Point mutants of a nanobody designed against a Paenibacillus HicB-like antitoxin

The nanobody covers a largely helical surface of the HicB-like antitoxin domain-containing protein from Paenibacillus, together with a neighbouring strand and loop residues. Hydrophobic and aromatic side chains line the helix, flanked by aspartates. All structures and binding effects described here are model predictions, and experiments might show otherwise.

Target sequence: MKNRYVYPAIFDYPGEGSDDGISVSFPDLPGAYTCGDTDEEALYMAKDCLALHLYGMEADGDDIPEPSRLVSIVTEANQSVVLIDVWMP

Starting nanobody: ELQLVESGGGLVQAGGSLTVSCAASGRTSSINVMGWSRQAPGKERELVAVISRNGNTNYADTVKGRFTISRDNAKNTLYLQMNSLKPEDTAMYYCAAYTRGPYMGFYWGQGTQVTVSG

Co-folded model of the target and the binder:
Amino acid sequence: MKNRYVYPAIFDYPGEGSDDGISVSFPDLPGAYTCGDTDEEALYMAKDCLALHLYGMEADGDDIPEPSRLVSIVTEANQSVVLIDVWMP
Amino acid sequence: ELQLVESGGGLVQAGGSLTVSCAASGRTSSINVMGWSRQAPGKERELVAVISRNGNTNYADTVKGRFTISRDNAKNTLYLQMNSLKPEDTAMYYCAAYTRGPYMGFYWGQGTQVTVSG
Repeated sequence: MKNRYVYPAIFDYPGEGSDDGISVSFPDLPGAYTCGDTDEEALYMAKDCLALHLYGMEADGDDIPEPSRLVSIVTEANQSVVLIDVWMP
Repeated sequence: ELQLVESGGGLVQAGGSLTVSCAASGRTSSINVMGWSRQAPGKERELVAVISRNGNTNYADTVKGRFTISRDNAKNTLYLQMNSLKPEDTAMYYCAAYTRGPYMGFYWGQGTQVTVSG
């Protein structure tokens, strides 16, 4: 297992006036998702989500997929792509 | 759904020790990995300790040899024993859990404050 990983995440923003939070998913890591009520919360939730997901994959003996290039990711109008980097202990 | 509640934070002198706890409730059988993260004001969030379902542990270099993560499966409680505490360990400490299976997800609690003086 490497000590550093960088994966793109999709931040999915709710419509104006909605009480819903920001949803976070990782295109390369099916099932890795989380959320936050603000950009800052969603960012640090994404960092921890990525780290724990990768630890879970290692514990299960799964191959860790290569990250997609940022430029190759297609988003909808309410979505942003954010590169998430984690330092694995 | 899974709920995590931290406790045990407080004020401690440099060189001292403290244990923080995290009580898990709800869908606890789906937990695959648990861990502790911390964040001081103006600092980046740092994942400091991780424990897998099978008991394997990993630590950030900043805490190796001083911190010990453990889990009591019967009580569904995660612990972080912190020894040789330094002022730079001052932070809000968050319990985190990652679940696998049909309800895969990442969960974290509200945090417990640890303040190291001196």

Numbering is sequential along each chain and follows no antibody scheme. Initially, binder Val33, Val50 and Asn58 gather around target Tyr55, while CDR3 contacts the helix and strand. Framework residues Ser37 and Arg45 make polar contacts with target Asp48. Each mutant is made from, and compared with, the current lead, which at first is the starting nanobody.

(1) Val33Met, in CDR1, is predicted to diminish binding. The valine rests against target Tyr55, whereas the methionine mutant cannot be placed reliably on the target. A longer side chain may fit poorly here, but there are no new contacts with which to test that idea. Val33 stays.

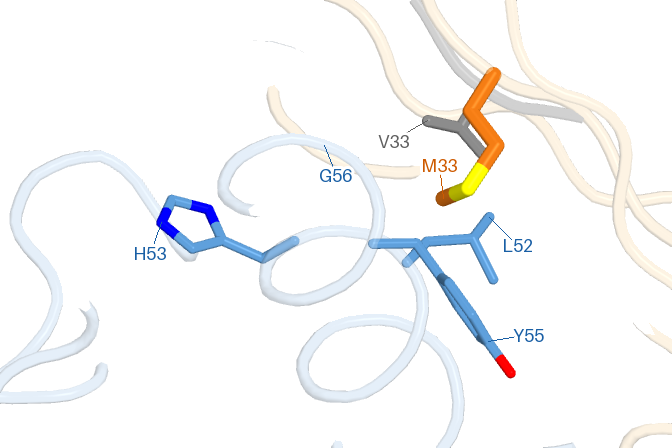
Val33Met laid onto the earlier design's pose, with the old side chain in gray, the new one in orange and target Leu52, His53, Tyr55 and Gly56 in blue. In every panel, a dashed line is a polar contact in that particular model; the text goes by what most predictions agree on, which may be fewer bonds.

(2) With Phe106Gln, in CDR3, computed binding goes down. The phenyl ring lies against target Thr34, Met45, Asp48, Cys49 and Leu52, spanning strand and helix. The mutant has no dependable pose, although a flexible, polar amide is plausibly a poor substitute for this broad nonpolar surface.

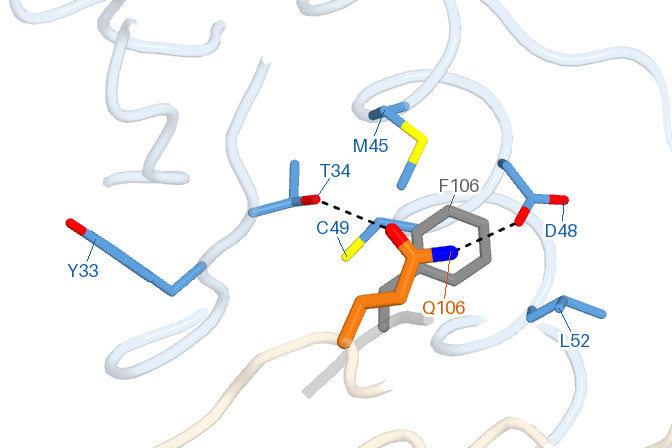
Phe106Gln with target Tyr33, Thr34, Met45, Asp48, Cys49 and Leu52.

(3) Tyr98Gly, in CDR3, is predicted to be tolerated, with little net change. The tyrosine packs against target Leu52 and His53 and hydrogen bonds to the latter, while glycine only grazes them. The nanobody shifts, separating its Val33 from target Tyr55 and its Arg100 from target Asp60 and Asp62. New hydrogen bonds from binder Ser52 and Asn54 to target Asp60 may compensate. The current lead is unchanged.

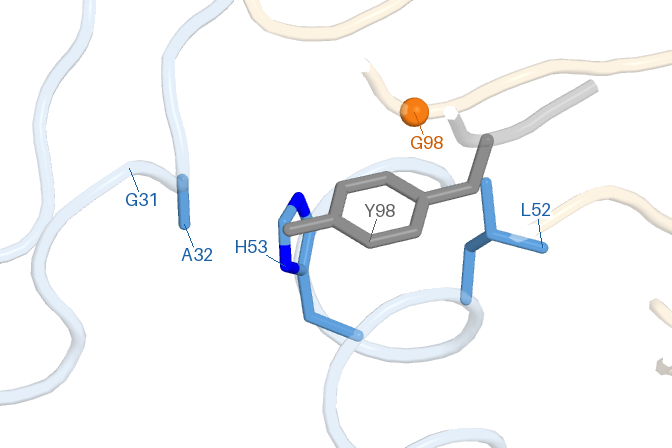
Tyr98Gly with target Gly31, Ala32, Leu52 and His53.

(4) Tyr98Lys is predicted to boost binding. Lysine keeps the packing against target Leu52 and His53 and the hydrogen bond to His53, and adds a bond to the target Gly31 backbone. Binder Asn32 also gains a hydrogen bond to the target Gly56 backbone, although binder Arg100 leaves target Asp62 and binder Phe106 leaves target Met45. Since glycine is tolerated, the ring seems dispensable, and the benefit may come from an amine that can reach a backbone carbonyl. This mutant becomes the current lead.

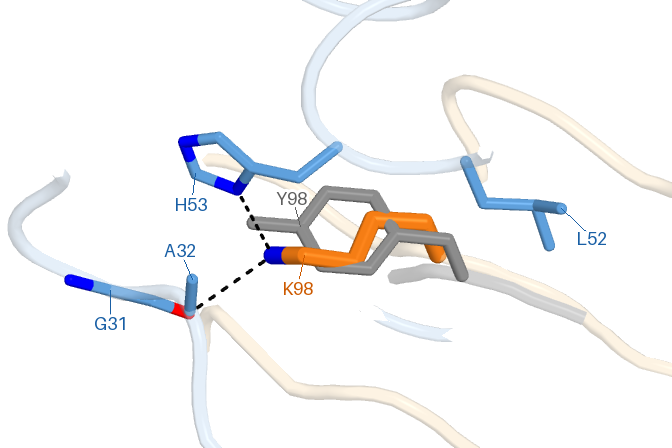
Tyr98Lys with target Gly31, Ala32, Leu52 and His53.

(5) Arg100Lys, in CDR3, is predicted to be damaging. Arginine forms a salt bridge with target Asp60, and lysine pairs with both Asp60 and Asp62, so the local contacts do not explain the decline. The cost may lie with binder Asn32, which loses its packing and hydrogen bond at target Gly56. Arg100 is retained.

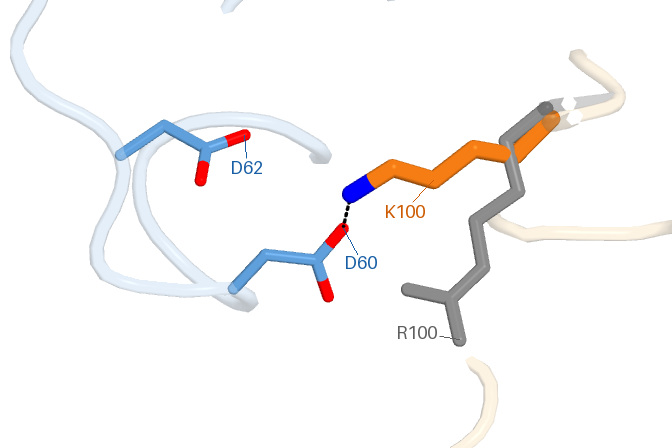
Arg100Lys with target Asp60 and Asp62.

(6) For Asn54Gly, in CDR2, computed binding goes down sharply. The asparagine sits against target Ala59, and no reliable arrangement of the complex emerges without it. Glycine removes the side chain and frees the backbone, either of which could unsettle the loop.

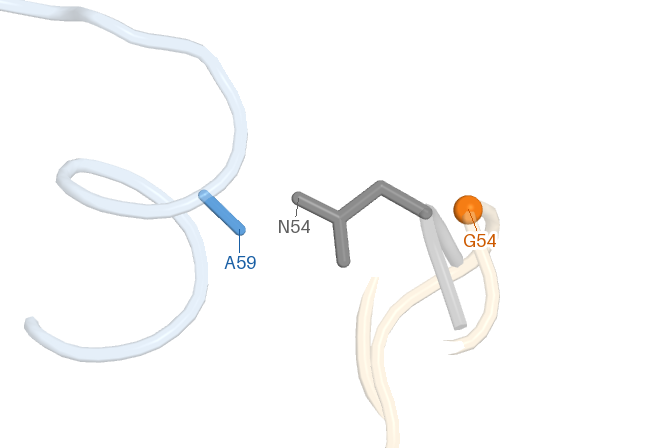
Asn54Gly with target Ala59.

(7) Ala96Leu, at the base of CDR3, is predicted to be advantageous. Alanine scarcely reaches target Leu52, whereas leucine packs against both Leu52 and Asp48, with no contacts changing elsewhere. The larger aliphatic group probably fills spare room beside the helix. Leu96 joins Lys98 in the current lead.

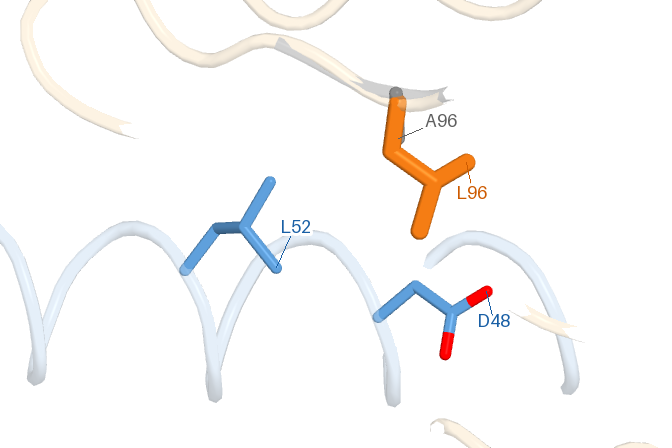
Ala96Leu with target Asp48 and Leu52.

(8) Phe106Trp is predicted to diminish binding greatly. The indole hydrogen bonds to target Thr34 and the target Tyr33 backbone and reaches Met45, but gives up the contact with Leu52. Binder Lys98 loses its hydrogen bonds to target Gly31 and His53, and binder Val33 parts from target Leu52. The bulkier ring appears to make its new contacts at the expense of its neighbours.

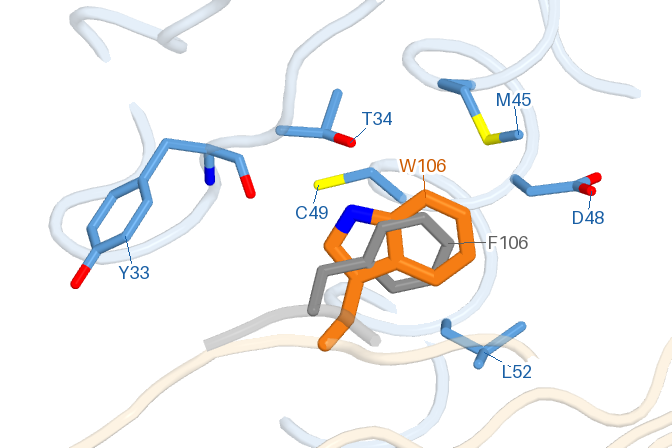
Phe106Trp with target Tyr33, Thr34, Met45, Asp48, Cys49 and Leu52.

(9) Asn58Met, in CDR2, is predicted to be strongly damaging. Methionine preserves the contact with target Tyr55 and adds one with Pro89, which does not account for a large penalty. The loss of the hydrogen bond between binder Asn32 and target Gly56 may contribute.

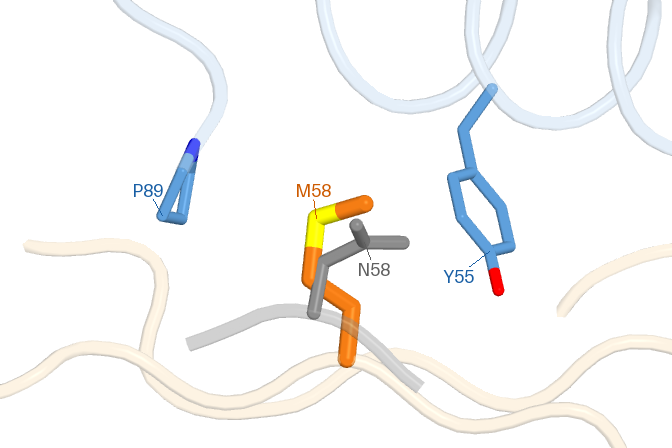
Asn58Met with target Tyr55 and Pro89.

(10) With Phe106Leu, computed binding goes down steeply. In the current lead the ring contacts target Thr34, Asp48, Cys49 and Leu52, but the placement of the mutant is too uncertain to assign contacts. Hydrophobicity alone seems insufficient, perhaps because branched leucine lacks the reach and flat face of phenylalanine.

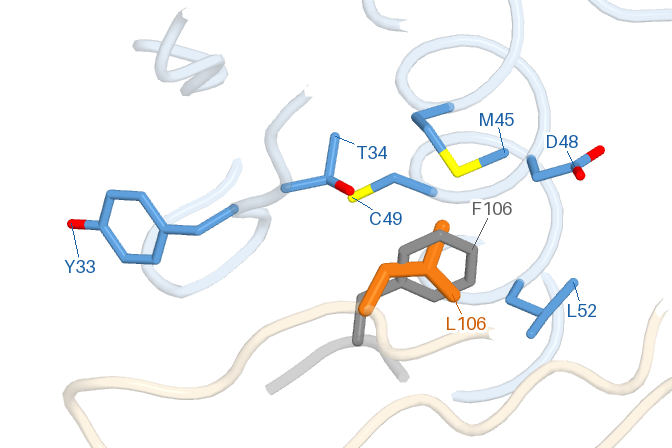
Phe106Leu with target Tyr33, Thr34, Met45, Asp48, Cys49 and Leu52.

(11) Asn54Glu is predicted to diminish binding. A neutral amide lying against target Ala59 gives way to a carboxylate close to target Asp60, and binder Asn32 loses its hydrogen bond to target Gly56. Charge repulsion is a likely factor. As glycine also fares badly, the fit of asparagine itself probably matters too.

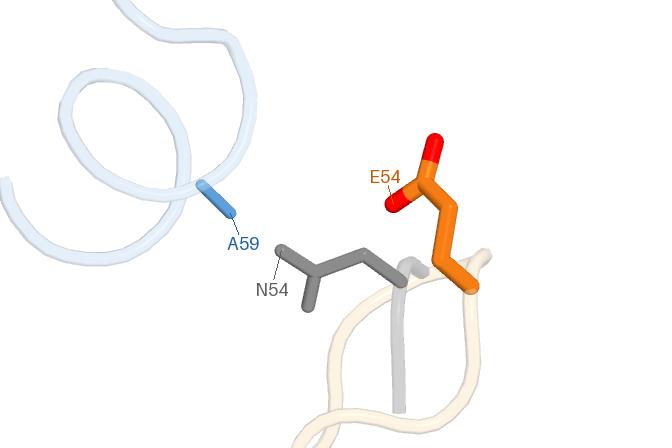
Asn54Glu with target Ala59.

(12) Asn32Ser, in CDR1, is predicted to be damaging. Asparagine hydrogen bonds to target Asp60 and the Gly56 backbone, while serine, apparently too short, only brushes them. The disturbance spreads: binder Leu47 and Leu96 lose contact with target Leu52, and binder Lys98 loses its bond to target Gly31.

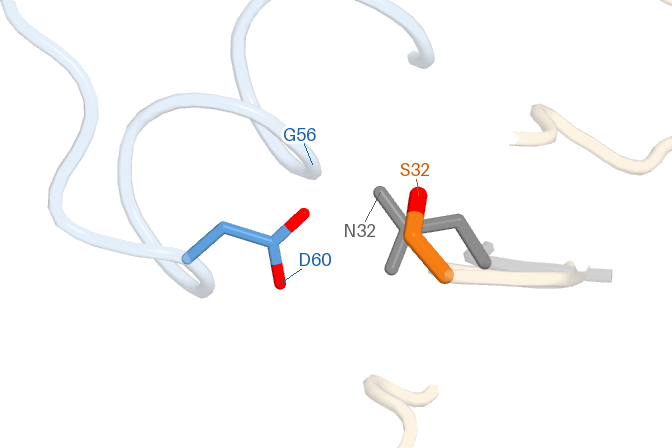
Asn32Ser with target Gly56 and Asp60.

(13) With Met104Gln, in CDR3, computed binding goes up. Both side chains lie against target Gly31, so the contacts leave the gain unexplained. A polar amide may simply suit this loop environment better than a thioether. Gln104 is carried into the current lead alongside Leu96 and Lys98.

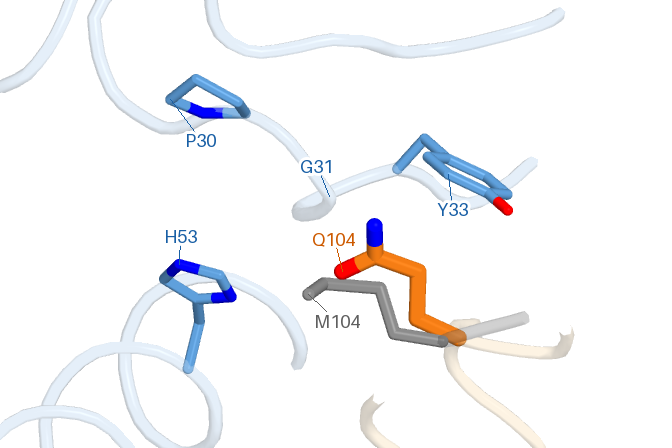
Met104Gln with target Pro30, Gly31, Tyr33 and His53.

(14) Asn32Lys is predicted to diminish binding markedly. Lysine still touches target Gly56 and forms salt bridges with Asp60 and Asp62, but the hydrogen bond to the Gly56 backbone disappears, and binder Asn54 comes away from target Ala59. Together with the serine mutant, this suggests that the length and bonding geometry of the amide count for more than complementary charge.

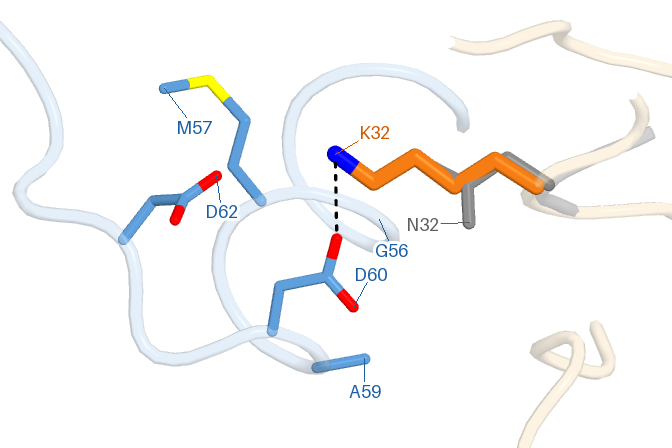
Asn32Lys with target Gly56, Met57, Ala59, Asp60 and Asp62.

(15) Gly105Pro, in CDR3, is predicted to be highly damaging. Glycine makes no persistent contact with the target, whereas proline meets target Tyr33. However, binder Arg100 loses its salt bridge to target Asp60, and binder Leu47 separates from target Pro89. Proline restricts backbone angles and may prevent a loop shape that glycine allows.

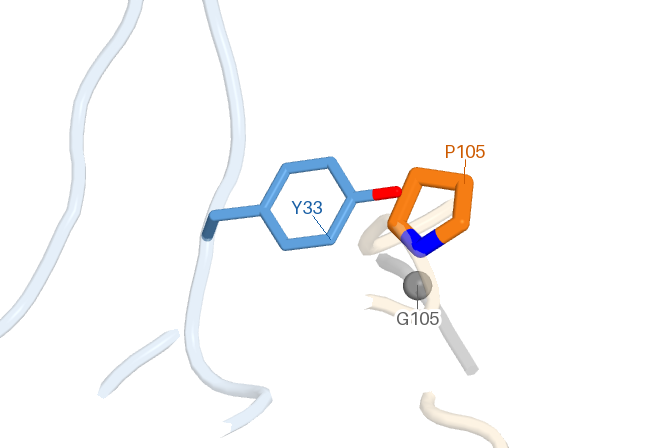
Gly105Pro with target Tyr33.

(16) For Phe106Tyr, computed binding goes down by a large margin. The ring keeps target Cys49 and Leu52 but loses Thr34, Asp48 and Met45, the last of which phenylalanine again touches in the current lead. Binder Asn32 also loses its bond to target Gly56, and binder Asn54 its contact with target Ala59. The site may have no room for the added hydroxyl.

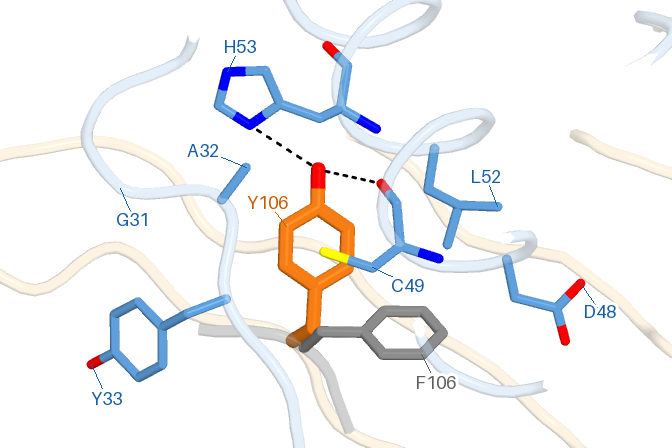
Phe106Tyr with target Gly31, Ala32, Tyr33, Asp48, Cys49, Leu52 and His53.

(17) Val33Thr is predicted to be severely damaging. In the current lead, valine packs against target Leu52 and Tyr55. Threonine keeps Leu52 and hydrogen bonds to the target backbone at Leu52 and Gly56, but loses Tyr55. Binder Asn32 no longer bonds to Gly56, and binder Leu47 and Asn54 leave target Pro89 and Ala59, respectively. Threonine is close to valine in size, so its polarity is the likely cause, possibly through competition with Asn32.

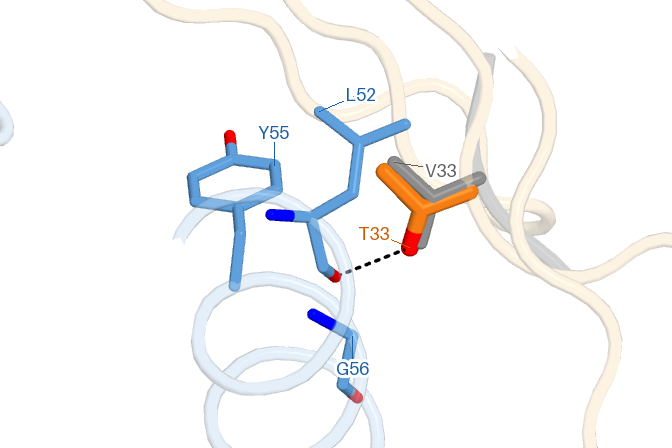
Val33Thr with target Leu52, Tyr55 and Gly56.

The best design overall is mutant 13, which carries Ala96Leu, Tyr98Lys and Met104Gln. Its predicted binding is far better than that of the starting nanobody, and its interface is modelled with moderate confidence.

Final nanobody: ELQLVESGGGLVQAGGSLTVSCAASGRTSSINVMGWSRQAPGKERELVAVISRNGNTNYADTVKGRFTISRDNAKNTLYLQMNSLKPEDTAMYYCLAKTRGPYQGFYWGQGTQVTVSG

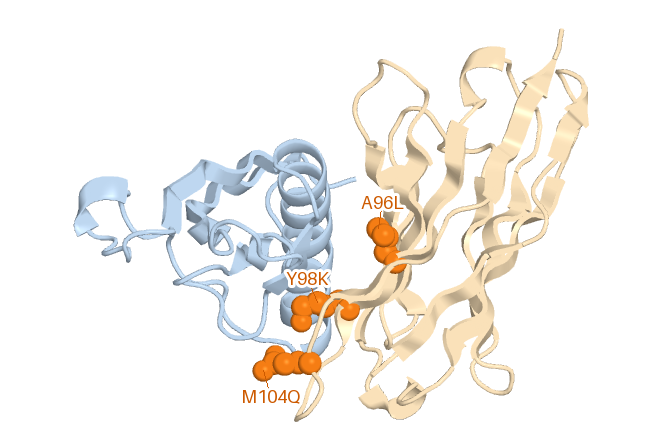
The whole final complex, with the target in pale blue, the binder in pale orange and the side chains from Ala96Leu, Tyr98Lys and Met104Gln as orange spheres.

On this target, the predictions favor closely fitted nonpolar packing around Leu52 and Tyr55. Binder position 106 prefers phenylalanine to glutamine, leucine, tyrosine or tryptophan, position 33 prefers compact, nonpolar valine, and position 96 benefits from the reach of leucine. Near target Gly31, they favor long side chains with polar tips, lysine at binder position 98 and glutamine at 104. Framework residues Ser37, Arg45, Leu47 and Trp108 also line the interface, although no mutant tests them.

Around target Tyr55 to Asp60, the predictions favor neutral asparagines at binder positions 32, 54 and 58, and arginine at 100. The hydrogen bond from binder Asn32 to the target Gly56 backbone appears worth preserving, as many of the poorer mutants lack it. The changes to avoid in the binder are an acid near target Asp60, glycine at 54, proline at 105, and mutations that add a local salt bridge or hydrogen bond while displacing established contacts.